Researcher: The target is a bacterial bAvd-like domain-containing protein: MKESPIFVKTFDLLKWVIGHTEKFPKTQRFFLAKRINDALFDFYELIGEAAKIKERQIVLLQQADVRLQRLKHYFRLALELRYVSFDQYTFLVKDAGEVGRLLGGWMKSLDNTRNHREGGSAGQR

The starting minibinder is: MSERQKRLRRLAKSAFKQAIELLDFVENEEEFREIVGAIKKLIELLEKYEEEGEEIDEEEVEEIAEWVFEKFAKKAERALRKAR

Structure prediction before any mutation:
Amino acid sequence: MKESPIFVKTFDLLKWVIGHTEKFPKTQRFFLAKRINDALFDFYELIGEAAKIKERQIVLLQQADVRLQRLKHYFRLALELRYVSFDQYTFLVKDAGEVGRLLGGWMKSLDNTRNHREGGSAGQR
Amino acid sequence: MSERQKRLRRLAKSAFKQAIELLDFVENEEEFREIVGAIKKLIELLEKYEEEGEEIDEEEVEEIAEWVFEKFAKKAERALRKAR
Repeated sequence: MKESPIFVKTFDLLKWVIGHTEKFPKTQRFFLAKRINDALFDFYELIGEAAKIKERQIVLLQQADVRLQRLKHYFRLALELRYVSFDQYTFLVKDAGEVGRLLGGWMKSLDNTRNHREGGSAGQR
Repeated sequence: MSERQKRLRRLAKSAFKQAIELLDFVENEEEFREIVGAIKKLIELLEKYEEEGEEIDEEEVEEIAEWVFEKFAKKAERALRKAR
């Protein structure tokens, strides 16, 4: 089974980001680099859980969206501190933007499906 | 390195870490720029101390740290109220 685009793109982005945050000044690796890496790792885990836990999909995806916003903020900070180049920042924003659009589409599809449902089989309470 | 300067270095590091966490609560562009401004000042202080041997200005670091800690406390309190 081929992986869906959001998982493939996120994993590729994660590898790319780790390669760059590893080059941050040594004093910042335990602070800003960790925050960046954690946000992206958390995002990847949340979308993976959303694919497995049907009843909590929308909540998990909303939590994932928060992590993606944090990632963009942290990477913008890295640009302001000159730990990454403008080209590197632009690449991150473009790729995170593509991931964000896939996430948004996923969340929208769940809202439409939920609006048309008569009722849920699990969690009737 | 004096004990006073060691304390000011620790304060700057604590404020820096807290300021990064503040980005989790940012609500608008103006707020983002304020937090980034504080982070830049803290990094400058720390780098000049570590790399150039320049003493940390106590009033400057304490002012920035107070702003950061107070802002974080207000954001955290709001988050806890909303979660209840």

Modeller: All structures and outcomes here are computed predictions, untested by experiment.

Researcher: What does E47V do? This glutamate on binder helix 2 has no steady target contact.

Modeller: It is predicted to be harmful. The mutant has no reliable pose, so contacts cannot explain why. The starting design remains our template.

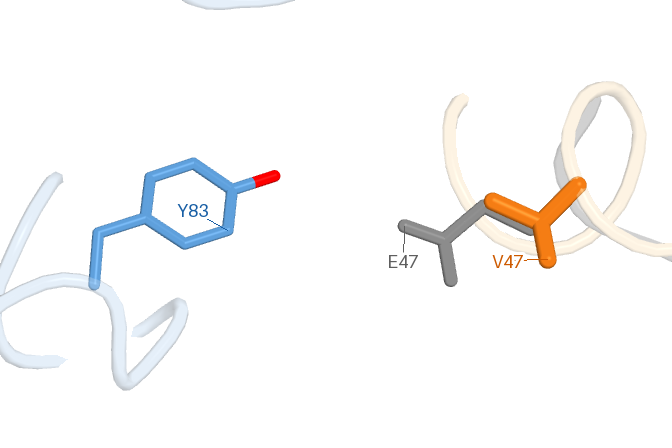
E47V near target Y83, with the old side chain gray, the new one orange and target residues blue. In every panel, a dashed line is a polar contact in that particular model; the description keeps to bonds found in a majority of the models.

Researcher: And I20L/L23R, on helix 1? I20 rests against target R35, and L23 against target Y74 and L77.

Modeller: The pair is predicted to be damaging and is dropped. Its placement is uncertain, though arginine may suit that greasy patch poorly.

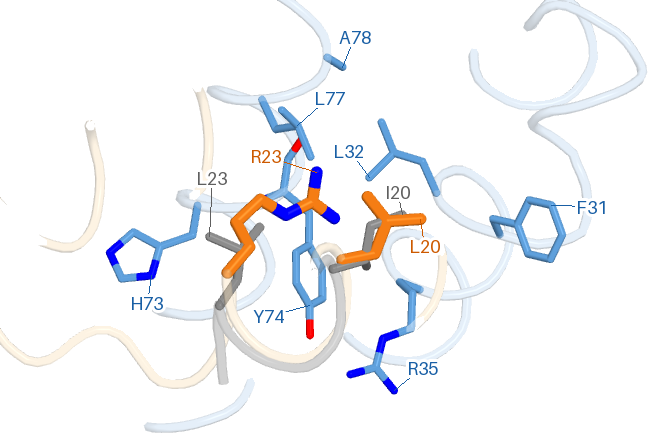
I20L/L23R overlaid on the earlier pose, near target R35, Y74 and L77.

Researcher: What about E21D/E47L? E21, on helix 1, touches target R35, while E47 has no lasting partner.

Modeller: These swaps are predicted to be harmful, so the template stands. Without a dependable pose, neither can be singled out.

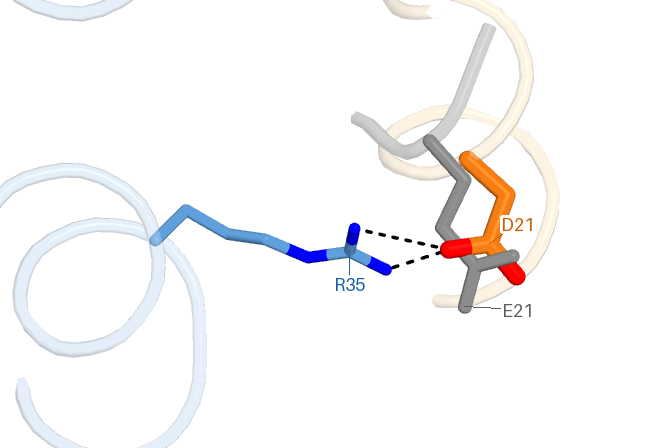
E21D beside target R35.

Researcher: K17L replaces a helix 1 lysine lying against target F31. How does it fare?

Modeller: It is predicted to be tolerated, with no real gain, and is not kept. Where the leucine would sit is unclear.

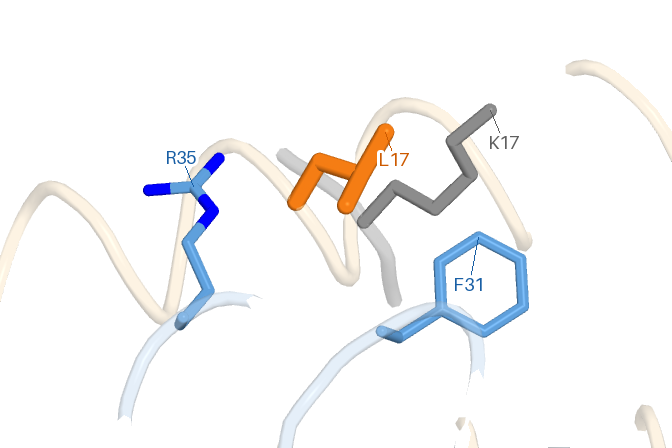
K17L with target F31 and R35.

Researcher: And V26F/E29Y? Loop residue V26 touches target H73, and E29 on helix 2 forms a salt bridge with target R76.

Modeller: The combination is predicted to be damaging and is set aside. Added bulk or the missing charge could matter, but no trustworthy pose shows which.

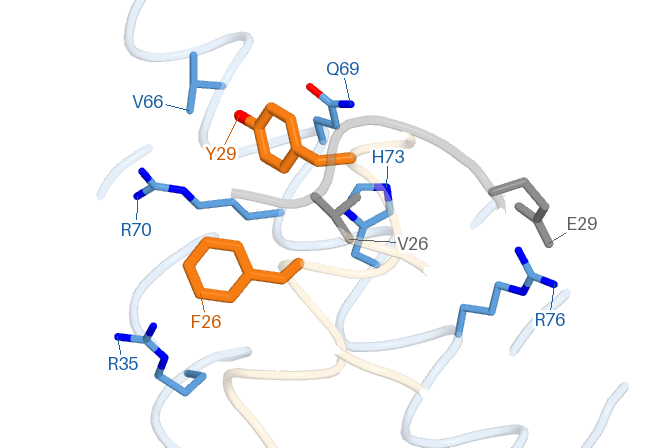
V26F/E29Y overlaid on the earlier pose, near target H73 and R76.

Researcher: What of L23I/D24L, on helix 1? L23 touches target Y74 and L77. D24 forms salt bridges with target R35 and R70 and hydrogen-bonds to Y74.

Modeller: This mutant is predicted to be highly advantageous and becomes the template. I23 meets target H73 and L77, while L24 nestles against R70, H73 and Y74. Binder E21 gains a hydrogen bond to target Y74, and several other contacts shift. Covering those rings and the arginine's hydrocarbon stem with leucine may be worth more than burying a charge there, though the swaps come together and share the credit.

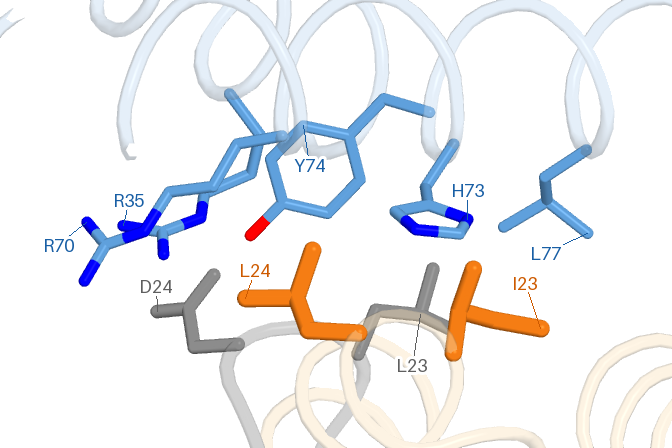
L23I/D24L among target R35, R70, H73, Y74 and L77.

Researcher: How about F16M? That helix 1 phenylalanine contacts target Q28 and F31.

Modeller: It is predicted to be helpful and joins the template. Methionine keeps only the contact with target F31. Its flexible chain may fit that ring more comfortably, though the contacts alone do not explain the gain.

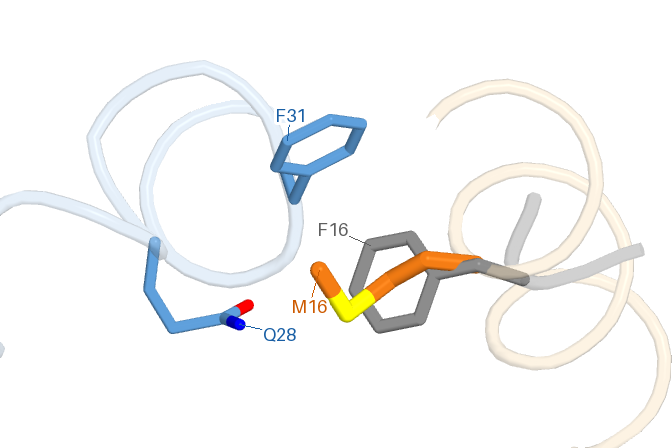
F16M with target Q28 and F31.

Researcher: Consider E29Q/I43Y, on helix 2. E29 pairs with target R76, and I43 leans on target L81.

Modeller: That is predicted to be severely damaging, and we discard it. Q29 trades the salt bridge for a hydrogen bond. Y43 leaves target L81 for P25, T27 and Q28, and binder E47 loses the contact it had acquired with T27. Either the lost charge or the larger ring could be responsible.

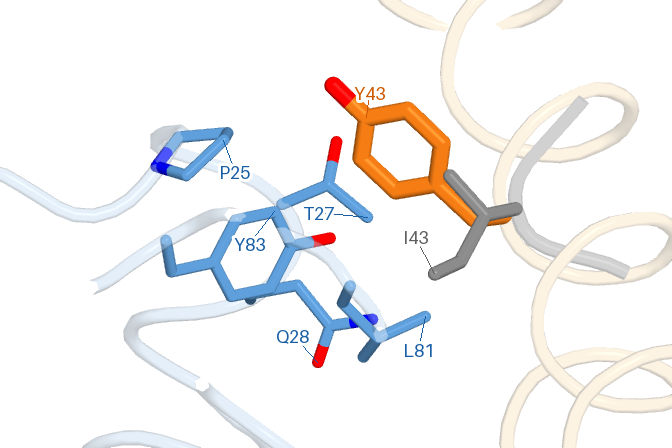
I43Y among target P25, T27, Q28, L81 and Y83.

Researcher: And E21D/F32W? E21 now forms a salt bridge with target R35 and hydrogen-bonds to Y74. F32, on helix 2, lies against target R76 and E80.

Modeller: The pair is predicted to be harmless but no improvement, so the template stays. D21 keeps the salt bridge without the hydrogen bond, and W32 additionally reaches target L77. Both positions may have some latitude, or a gain may offset a loss.

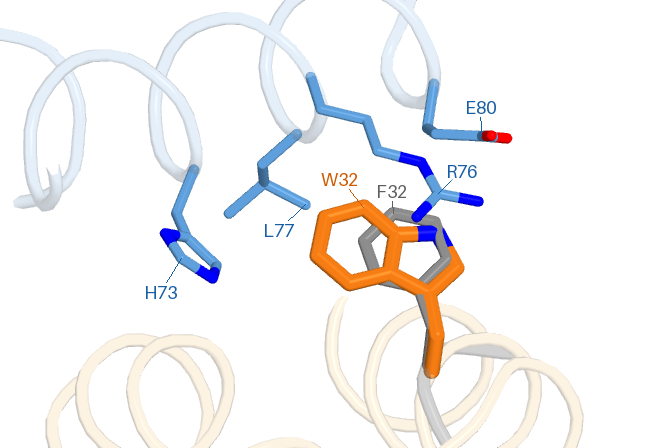
F32W near target H73, R76, L77 and E80.

Researcher: What happens with K17G/R33Q? K17 touches target F31 and sits near the positive R35. R33, on helix 2, has no steady partner.

Modeller: These swaps are predicted to be advantageous, and both are carried forward. The G17 backbone hydrogen-bonds to target R35, binder I20 settles against that arginine, and Q33 hydrogen-bonds to target E80. Removing lysine plausibly relieves repulsion and makes room. Leucine also removed that charge without a gain, albeit in the starting design, so space or Q33 may matter more.

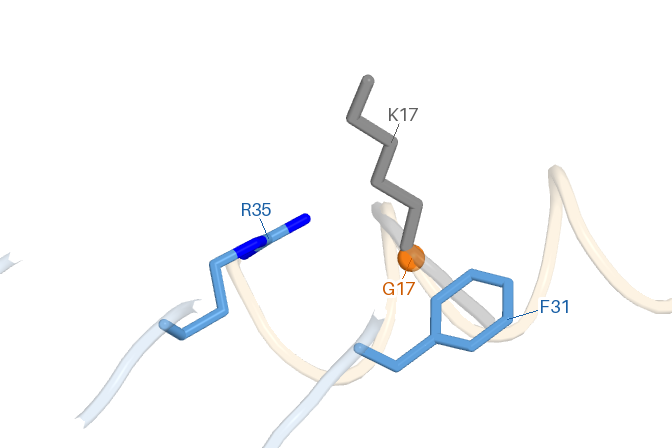
K17G beside target F31 and R35.

Researcher: What about combining F32W/I43Y? F32 contacts target R76 and E80, and I43 contacts target L81.

Modeller: This mutant is predicted to be very harmful and is not adopted. W32 adds target L77 and a hydrogen bond to E80, but Y43 again turns to target P25, T27 and Q28. Binder I23, V36 and E47 each lose a contact. Since tryptophan was tolerated in another pairing, tyrosine is the likelier cause, perhaps by disturbing how the helix sits.

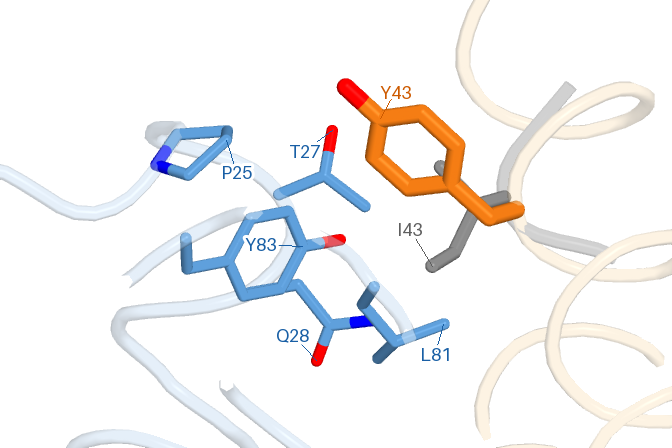
I43Y with target P25, T27, Q28, L81 and Y83.

Researcher: And Q18T, at a helix 1 position with no regular target contact?

Modeller: It is predicted to be tolerated, leaving the template unchanged. Threonine finds no partner either, which probably explains the indifference.

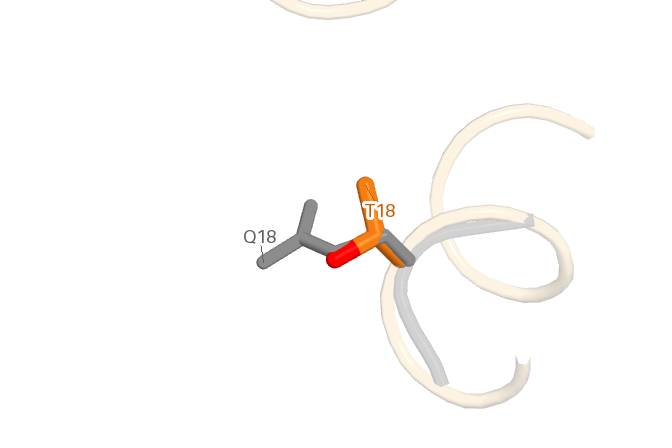
Q18T, with no target residue close enough to draw.

Researcher: V36N changes a helix 2 valine resting on target E80. What follows?

Modeller: This single swap is predicted to be strongly damaging, so valine stays. Asparagine only grazes target L77, E80 and L81. A polar amide probably fits poorly beside two leucines, where it would shed water without finding good hydrogen bonds.

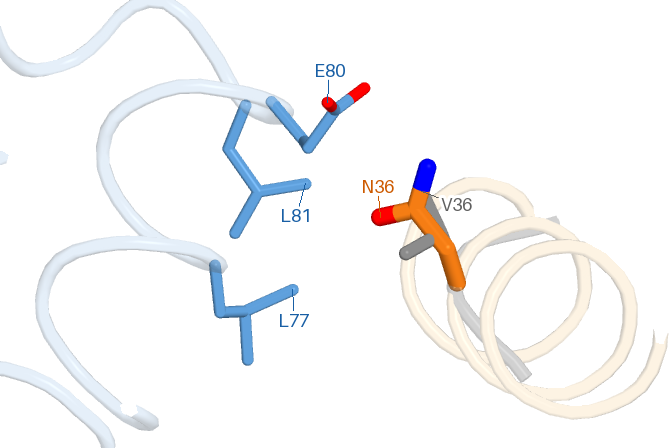
V36N near target L77, E80 and L81.

Researcher: How does F32E/Q33F do? F32 covers target R76 and E80, and Q33 hydrogen-bonds to E80.

Modeller: It is predicted to be harmful and is left behind. E32 forms a salt bridge with target R76, but binder E29 loses its own, and F33 finds no steady partner. Binder I20 and E21 lose contacts too. The mutant seems to give up packing and hydrogen bonds merely to relocate a charge pair.

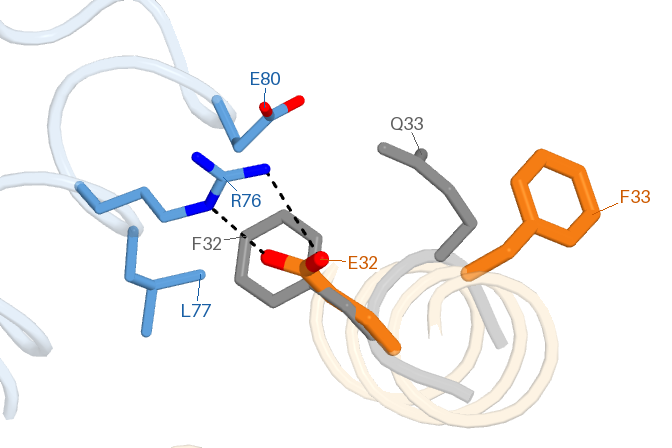
F32E/Q33F with target R76, L77 and E80.

Researcher: And E21N/L24K? E21 engages target R35 and Y74, while L24 sits against target R70, H73 and Y74.

Modeller: Together they are predicted to be very damaging, so neither is kept. N21 retains only a hydrogen bond to target R35. K24 loses target H73 and brings a positive charge beside R70. Both changes plausibly work against this arginine-rich surface.

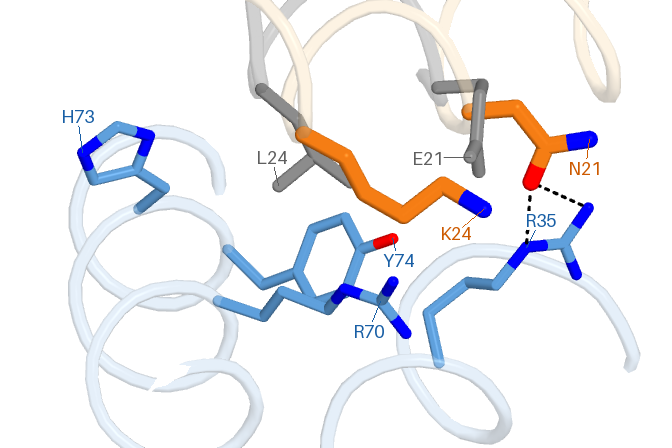
E21N/L24K among target R35, R70, H73 and Y74.

Researcher: What about L24F/F32Y? L24 touches target R70, H73 and Y74, and F32 touches target R76 and E80.

Modeller: The mutant is predicted to be harmful, and the template holds. F24 leaves target Y74 and extends toward V66 and Q69. Y32 keeps its contacts and hydrogen-bonds to the backbone of target L77. Binder E21 gains a salt bridge with target R70, while I20 loses R35. Phenylalanine may be too large for leucine's niche, though the swaps are not separated.

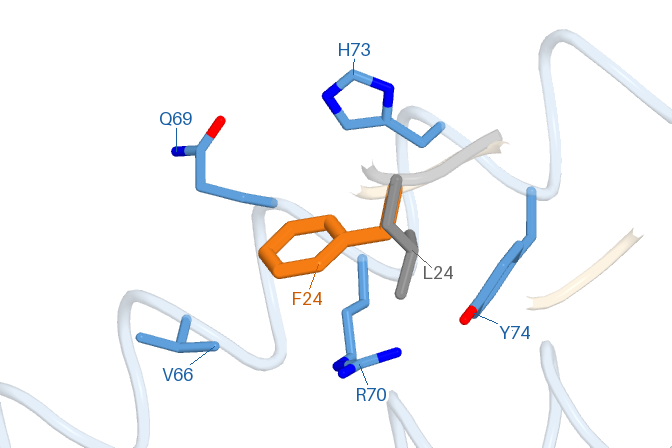
L24F near target V66, Q69, R70, H73 and Y74.

Researcher: Which design comes out best overall?

Modeller: The one carrying F16M/K17G/L23I/D24L/R33Q, which is predicted to be far better than the start and has a confidently modelled interface: MSERQKRLRRLAKSAMGQAIELILFVENEEEFQEIVGAIKKLIELLEKYEEEGEEIDEEEVEEIAEWVFEKFAKKAERALRKAR

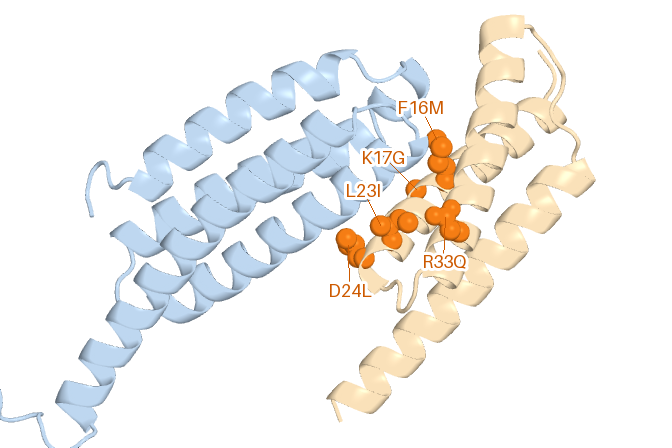
The final complex, with the target pale blue, the binder pale orange and the changed side chains as orange spheres.

Researcher: So what does this target want from a binder?

Modeller: The predictions favor a core of moderately sized hydrophobic side chains. On binder helix 1, M16 meets target F31, I20 spans target F31, L32, R35, Y74 and L77, and I23 and L24 cover the patch around target H73. On helix 2, an aromatic at 32 and valine at 36 lie against target E80, while I39 and I43 meet target L81.

Around that core, they favor binder acids at 21 and 29 facing target R35 and R76, glycine at 17 leaving room for R35, and glutamine at 33 bonding to target E80.

They disfavor asparagine at 36 most directly. From paired swaps, they also argue against tyrosine at 43, positive charge at 23 or 24, a bulky ring at 24, and giving up the aromatic at 32.